Q: The target is an SRPBCC family protein from Flavobacteriaceae.

Its sequence is: MKYSTEIIINLPRMEFIEKLDSLENMKHWQRGLVNYELLSGTLGQEGARMSLNYKLGKREMFLIETIIKRNFPDEFHATYDAKGVHNIQKNYFKEVDEHTTKWVSESEFQFSGLMMKIMGFLMPDAFKKQSRKYAEDFKAFAENGISVRNNKKIN

The starting binder is: MSPEELREELRRRLEALRRRLRELADQGGGFSAEDVVEIAEDFQRIYDRFLSPAKEPFDKEEFITPIRFVLLGSPR

Predicted starting complex, target first:
């Protein structure tokens, strides 16, 4: 399952990247993120593996991030793994002008066999819509300092 | 219940689940943790009743995790 999302961020490209690359900022635009932990490699470098730990209501979820390519200011690519799910996330940063950046996100989800069929039936349109809302939370944080942490995210 | 009746009930339950997921995906502001749990519990009940005895082992976390991941979005 593949899809692409674009969003305009009203910041210079290097300022946008500084905010995106900050692990401490992640809690401000990543709903439910509790902490992160380096598992192997060097923090923030290619090949590094990091656990991202989320709490969504009473339930916990863990994603394993592996940095595949770190080539700022042009691109940043990572994979995200959880039980039965592999996600390939490619990010490209285009300078629109000196005050504006276009964030192009290309995403591919790979599920285990039976689950691939079930997800394709149940959620044909949801993936792209959610990816865009996620990027909009980053935009609100990066441009205006609006944190998902200060908003009640929960029901 | 006849085999045909079982298949029809399974189909109805899966379509109801699909409709609920689509409604949640169309809402603004993201999904609540309770919505995700309810979807997973409904699928678990469908699986246990119609799929597990005759087909493949179902790991509920393999179903919940993809839904949560999509609903959470990719970190970066």
């Amino acid at each position: 399952m593949k899809y692409s999302t674009e969003i305009i961020i009203n910041l210079p490209r290097m300022e946008f990247i500084e905010k995106l690359d900050s692990l401490e900022n992640m809690k401000h635009w990543q709903r439910g993120l509790v902490n992160y932990e380096l598992l192997s490699g060097t923090l923030g470098q290619e090949g590094a593996r990091m656990s991202l730990n989320y709490k969504l209501g009473k339930r916990e979820m863990f994603l394993i991030e592996t940095i595949i390519k770190r080539n700022f200011p042009d691109e940043f690519h990572a994979t995200y793994d959880a039980k039965g799910v592999h996600n390939i996330q490619k990010n490209y940063f285009k300078e629109v002008d000196e005050h504006t950046t276009k964030w192009v996100s290309e995403s591919e989800f790979q599920f285990s066999g039976l689950m691939m069929k079930i997800m394709g039936f149940l959620m044909p349109d949801a993936f792209k819509k959610q990816s865009r809302k996620y990027a909009e939370d980053f935009k609100a944080f990066a441009e205006n300092g609006i944190s998902v942490r200060n908003n009640k995210k929960i029901n | 219940m006849s085999p045909e009746e079982l298949r029809e009930e399974l189909r109805r339950r899966l379509e109801a689940l699909r409709r609920r997921l689509r409604e949640l995906a169309d809402q603004g502001g993201g999904f609540s943790a309770e919505d995700v749990v309810e979807i997973a519990e409904d699928f678990q009940r469908i699986y246990d009743r119609f799929l597990s005895p005759a087909k493949e082992p179902f790991d509920k976390e393999e179903f919940i995790t993809p839904i949560r991941f999509v609903l959470l979005g990719s970190p970066r």

A: All structures and binding outcomes here come from computed models of the complex, not from measurements.

Q: With the starting binder as the reference, what do L17A and R76H do together?

A: The design ranks lower. L17A trims a leucine in the binder's first helix, and R76H replaces its C-terminal arginine with a shorter, mostly neutral histidine. Neither this design nor the reference is placed reliably on the target, so contacts cannot explain the drop, and either swap could be responsible.

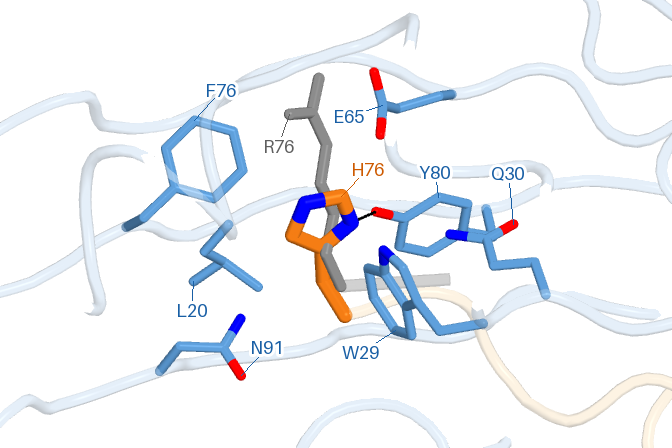
R76H is shown with the old side chain in gray, the new one in orange, and target residues including L20, W29, E65 and Y80 in blue. These views use one predicted model apiece and draw its polar contacts as dashes; the text goes by what most predictions agree on, which may be fewer bonds.

Q: What about F69N, in the third helix?

A: Predicted binding is reduced. A large aromatic side chain becomes a small polar amide. Losing hydrophobic surface is a plausible cost, but that is an inference from chemistry alone, since the binder's placement is uncertain before and after.

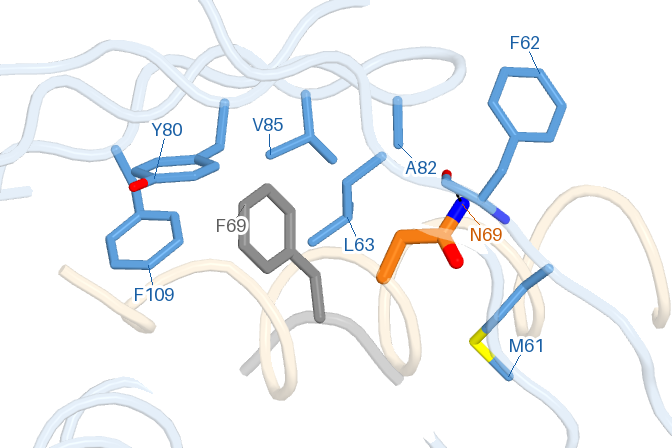
F69N is shown with target residues including L63, Y80, V85 and F109.

Q: How does F43K fare in the second helix?

A: It ranks lower than the reference. Lysine puts a flexible, charged chain where there was a hydrophobic ring, which could disturb either the binder's own packing or its fit to the target. There is no dependable model of the complex to tell these apart.

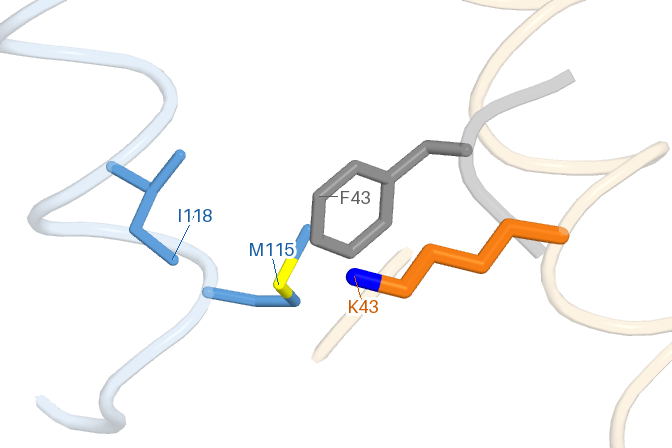
F43K appears with target residues M115 and I118.

Q: What happens with G73L, in the loop after the third helix?

A: Predicted binding is essentially unchanged, and the swap is not kept. Leucine adds a branched hydrophobic side chain to the binder's tail, but where the binder sits remains unresolved.

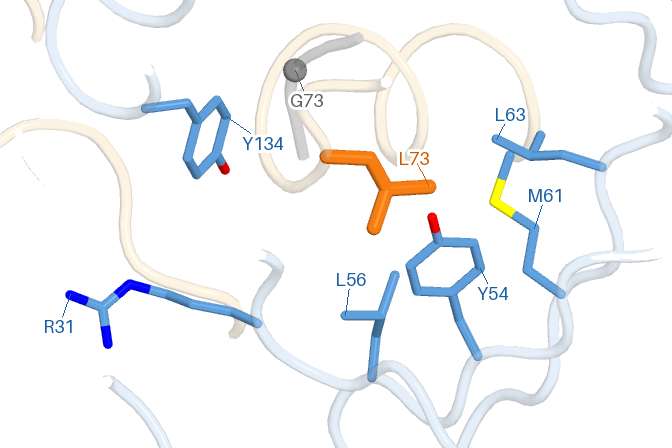
G73L is drawn among target residues including Y54, M61, L63 and Y134.

Q: And L14T combined with E34F?

A: The pair is predicted to diminish binding. L14T puts a small, beta-branched residue, generally less suited to helices, into the first helix, while E34F trades a charge for an aromatic ring in the second. With no trustworthy contacts and no separate test of either swap, the cause stays open.

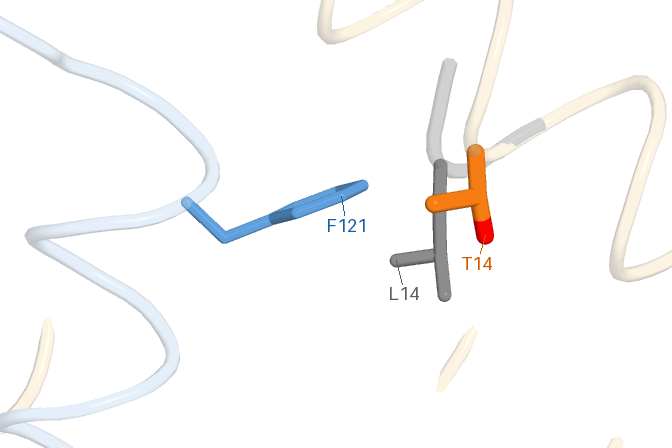
L14T is shown with target residue F121.

Q: What does F31Y do in the loop between the first two helices?

A: The design ranks about level with the starting binder, which remains the reference. Tyrosine keeps the ring and adds only a hydroxyl group. The binding arrangement is still too uncertain to say what either ring touches.

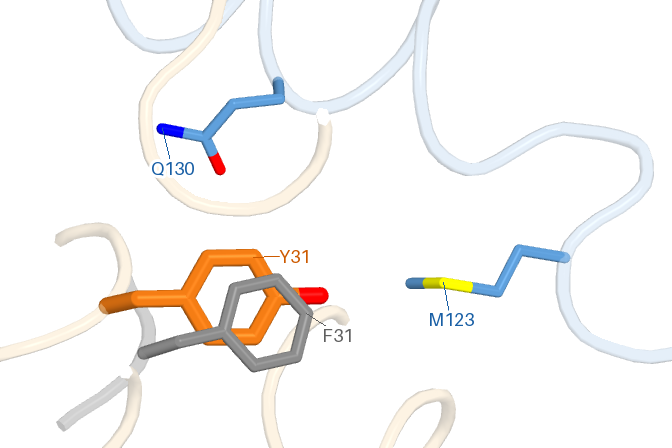
F31Y appears with target residues M123 and Q130.

Q: Back in the tail, what about G73F?

A: This swap is predicted to boost binding, and the design becomes the reference. The binder now takes up a well-defined position, with its F73 against target residues L63 and Y80. Since leucine at this position makes little difference, hydrophobicity alone seems insufficient. A flat aromatic ring may fit this part of the target better.

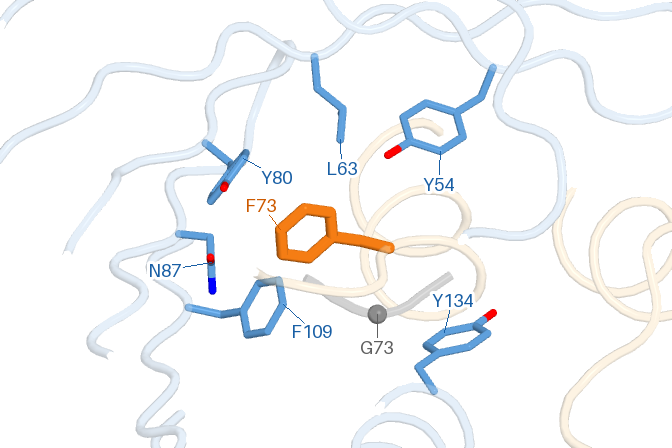
G73F is shown among target residues including Y54, L63, Y80 and F109.

Q: With F73 in place, what does P66A do in the third helix?

A: Predicted binding is greatly improved, making this the new reference. The proline touches target G84, V85, F111 and M115, whereas alanine keeps F111 and M115, leaves the other two and reaches M119.

The change spreads across the interface. Binder A33, Y47 and F58 pick up target R59, L114 and I118, respectively, while binder L17, F31 and V36 let go of target L122, Q130 and L56. Proline cannot donate a helical backbone hydrogen bond, so alanine probably allows a more regular helix that settles better against this hydrophobic patch.

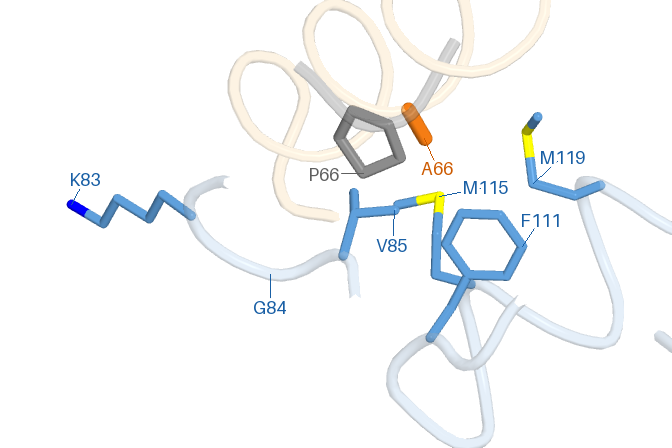
P66A is drawn with target residues including V85, F111, M115 and M119.

Q: What comes of A66Y together with F73W?

A: The design ranks far lower. Binder Y66 retains the alanine's partners, adds target G84 and V85, and hydrogen-bonds to S112 and the G84 backbone. Meanwhile, binder E62 loses its hold on those same two residues, G84 and S112. In the reference, binder F73 lies against target Y54, M61 and L63, with a backbone hydrogen bond to Y134. W73 keeps only L63 of these and meets Y80, N87 and F109.

New contacts evidently do not guarantee a better design. The tyrosine may displace E62, or the tryptophan may be too bulky for the tail's former seat, but the two effects cannot be separated.

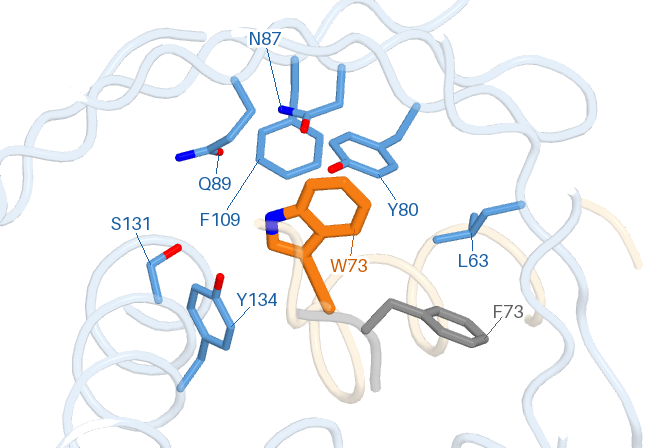
F73W is shown with target residues including L63, Y80, N87 and F109.

Q: How about F63L and F69W, both in the third helix?

A: Together they reduce predicted binding. Binder F63 spans target M115, I118, M119 and L122, while leucine reaches only M115. W69 keeps the phenylalanine's contacts with target L63, Y80, A82, V85, N87 and F109 and adds D81 and H86. Nearby, binder I67 gains target M119, and binder V70 trades target F109 for M123. Thinner coverage of the target's hydrophobic helix by L63 of the binder is a reasonable suspect, though the tryptophan may contribute.

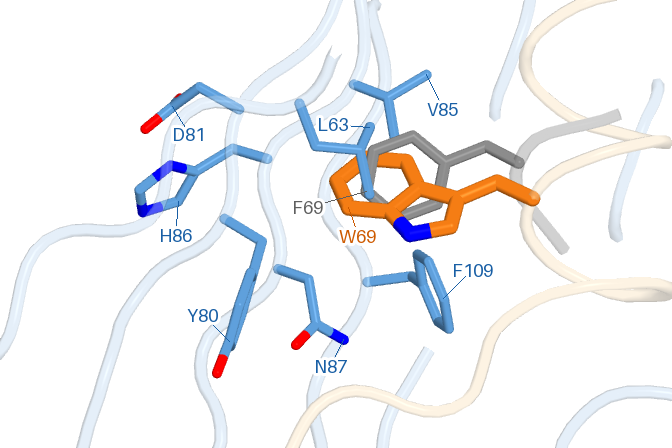
F69W appears among target residues including Y80, D81, H86 and F109.

Q: Does G30E, in the loop after the first helix, change anything?

A: Predicted binding stays about the same, and so does the reference. Neither glycine nor glutamate makes a lasting contact with the target, so the added charge seems to have no partner to attract or repel.

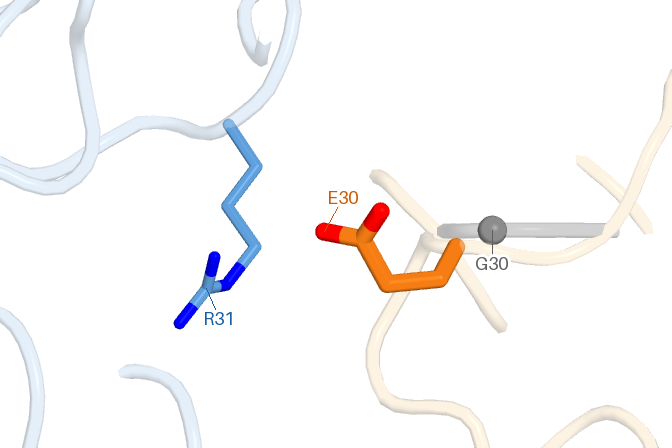
G30E is shown with target residue R31.

Q: What about E62D with L72P, toward opposite ends of the third helix?

A: Predicted binding is sharply reduced, and the binder no longer has a reliable placement. In the reference, binder E62 touches target G84 and M115 and hydrogen-bonds to S112, while binder L72 rests against target L56. Aspartate keeps the charge but may be too short for that hydrogen bond, and proline may distort the helix end leading into the tail. Either or both could account for the loss.

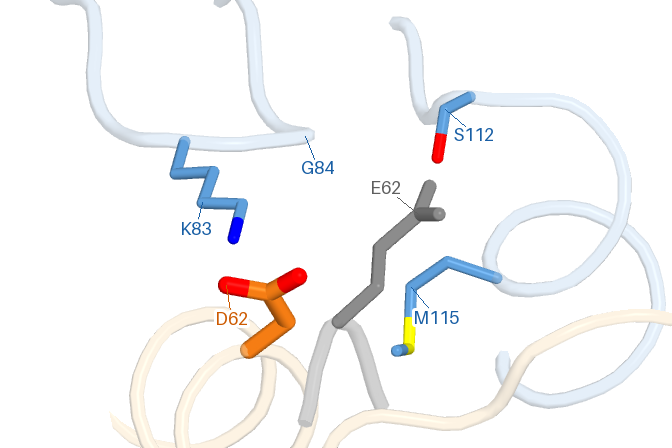
E62D is drawn with target residues K83, G84, S112 and M115.

Q: What does P75K do in the tail?

A: It ranks lower. The proline nestles against target Y80, Q89 and Y134, but lysine finds no consistent partner. Binder V70, L71 and L72 also lose target A126, Q130 and L56, respectively. New hydrogen bonds from binder A33 and E34 to the target backbone at L56 and K58 apparently do not compensate. A compact, rigid ring seems to suit these aromatic surroundings better than a long charged chain.

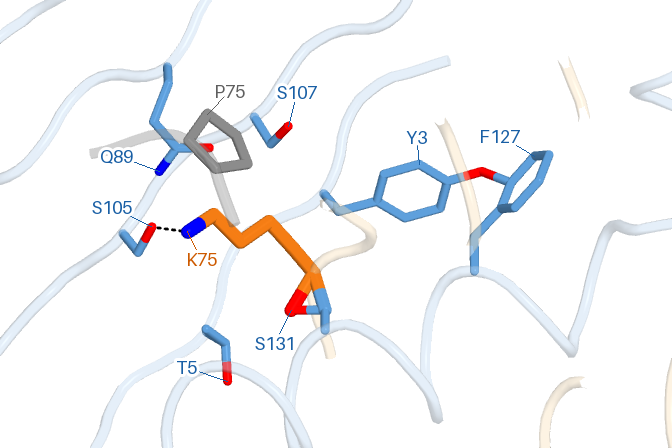
P75K is shown with the old binder laid onto the new pose, alongside target residues including Y3, Q89, F127 and S131.

Q: And A33K, in the second helix?

A: That swap is predicted to diminish binding greatly. Alanine sits against target R59, and lysine keeps that contact while bringing its own positive charge close to the arginine. Repulsion is the likeliest explanation, perhaps with some crowding. Elsewhere, binder I67 shifts from target M123 to M119, and the charge of binder R68 is no longer close to target R59.

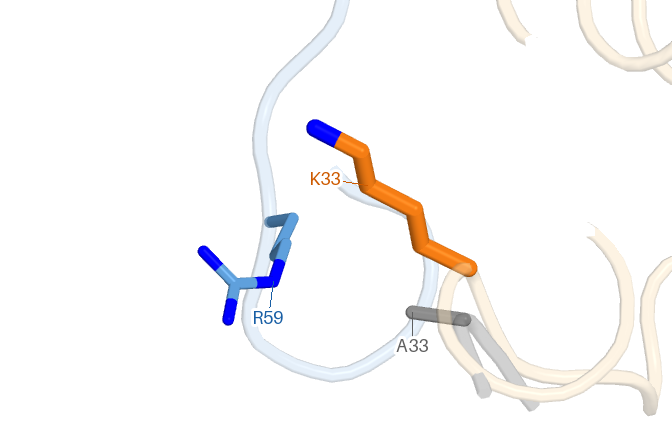
A33K appears with target residue R59.

Q: What happens when F73H and S74P are made together?

A: The design ranks higher and becomes the reference. The tail rearranges: H73 leaves the phenylalanine's site at target Y54, M61 and L63, hydrogen-bonds to Y3, and lies against Y3, Q130, S131 and Y134. Binder S74 touches target W29, Q30 and Y134, with a backbone hydrogen bond to Q30, whereas P74 meets Y80, N87, Q89 and F109.

Binder I67 and V70 also gain target M119, and binder L72 gains target Y54. In exchange, binder P75 loses target Q89 and Y134, and binder R76 loses target W29. Histidine offers a ring that can hydrogen-bond, and proline may stiffen the tail in a useful shape, but the credit belongs to the pair.

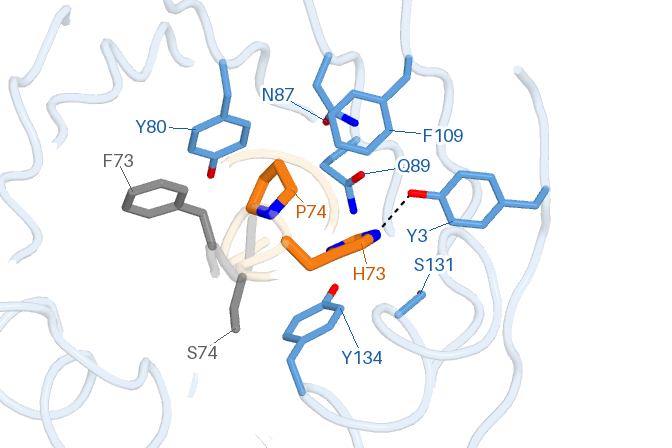
F73H and S74P are shown with target residues including Y3, Y80, F109 and Y134.

Q: How does E15L, in the first helix, compare with that reference?

A: It ranks about the same and is not carried forward. Neither side chain engages the target in a sustained way. Binder A33 gains target L56 and binder V70 gains target M123, without an evident benefit.

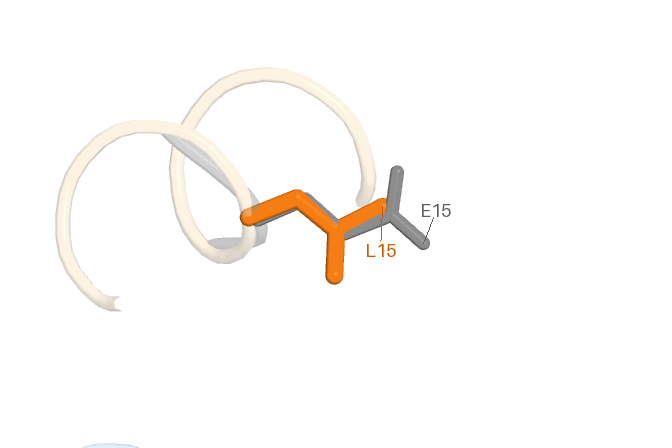
E15L is shown with no target residue close enough to be drawn.

Q: What about R68F, in the third helix?

A: Predicted binding is effectively unchanged, so arginine stays. R68 hydrogen-bonds to the target backbone at R59 and E60 and leans on R59 and M61. Phenylalanine gives up those bonds for hydrophobic contact with target Y54, L56 and M61. Around it, binder I64 and T65 gain target R59 and M61, respectively, binder A33 moves from target R59 to L56, and binder F69 loses target Y80 and D81. The gains and losses may roughly cancel.

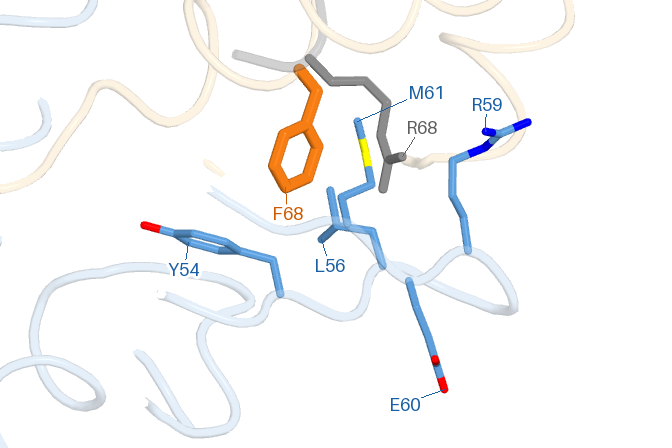
R68F is drawn with target residues Y54, L56, R59, E60 and M61.

Q: What is the effect of R18E with P75Q?

A: This design ranks lower. In the first helix, binder R18 touches target F121 and L122 and hydrogen-bonds to the F121 backbone. Glutamate keeps only L122 and brings a negative charge near target D125. In the tail, binder P75 contacts target M26, W29, Q30, L52 and Y80, whereas glutamine touches Q89 and makes a backbone hydrogen bond to Q30.

Among other shifts, binder F69 loses target M61, and binder P74 trades target N87 for L63. Both charge repulsion and poorer tail packing are plausible causes. The latter agrees with P75K, though neither swap is isolated here.

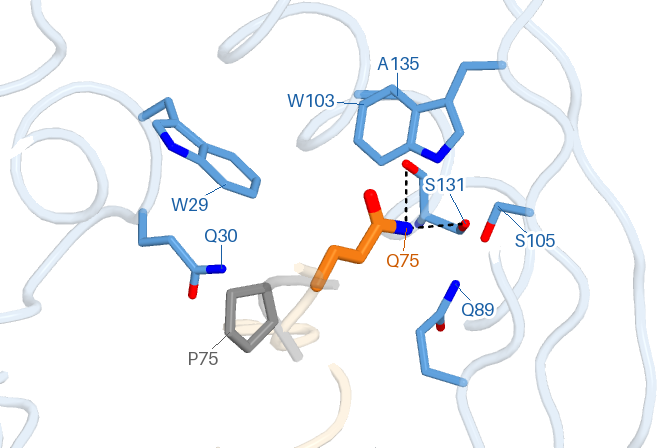
P75Q appears with target residues including W29, Q30 and Q89.

Q: Which design comes out best overall?

A: It is the one carrying P66A, G73H and S74P, with position 73 reached by way of phenylalanine. It ranks far higher than the starting binder, and its interface is predicted with confidence.

Its sequence is: MSPEELREELRRRLEALRRRLRELADQGGGFSAEDVVEIAEDFQRIYDRFLSPAKEPFDKEEFITAIRFVLLHPPR

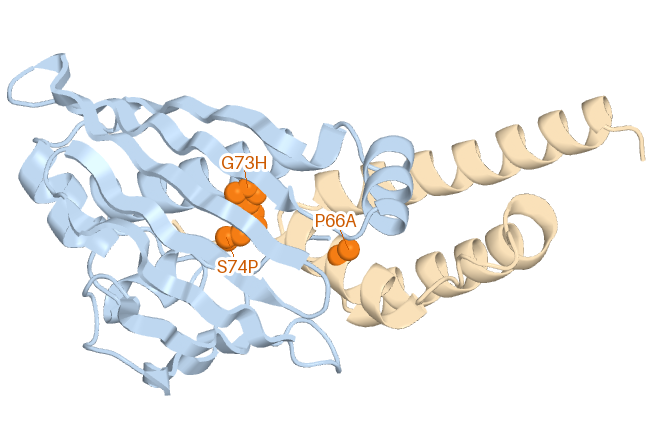
The whole final complex is shown with the target in pale blue, the binder in pale orange, and the side chains that differ from the start as orange spheres.

Q: So what does this target want from a binder?

A: The predictions favor a hydrophobic face on the third helix, followed by a closely fitted tail. Binder F63, A66, I67 and V70 cover the target's patch around F111, M115, M119 and M123, while binder F69 reaches target L63, Y80 and F109. The clearest preference is for small, helix-friendly alanine at 66, and phenylalanine is the best-supported choice at 63 and 69. In the tail, the models favor a modest aromatic ring at 73, best as histidine paired with proline at 74, and another proline at 75.

Polar contacts surround this core. Binder R18 hydrogen-bonds to the target's F121 backbone, binder E62 bonds to target S112, and binder R76 forms salt bridges with target D21 and E65, although none of the three is tested alone. Binder positions 15, 30 and 68 tolerate the swaps tried.

The predictions argue against proline at 66, a positive charge at 33 beside target R59, lysine at 43 or 75, and asparagine at 69. Less certainly, because these swaps come in pairs, they also disfavor extra bulk at 66 and 73, aspartate at 62 with proline at 72, and a negative charge at 18 near target D125.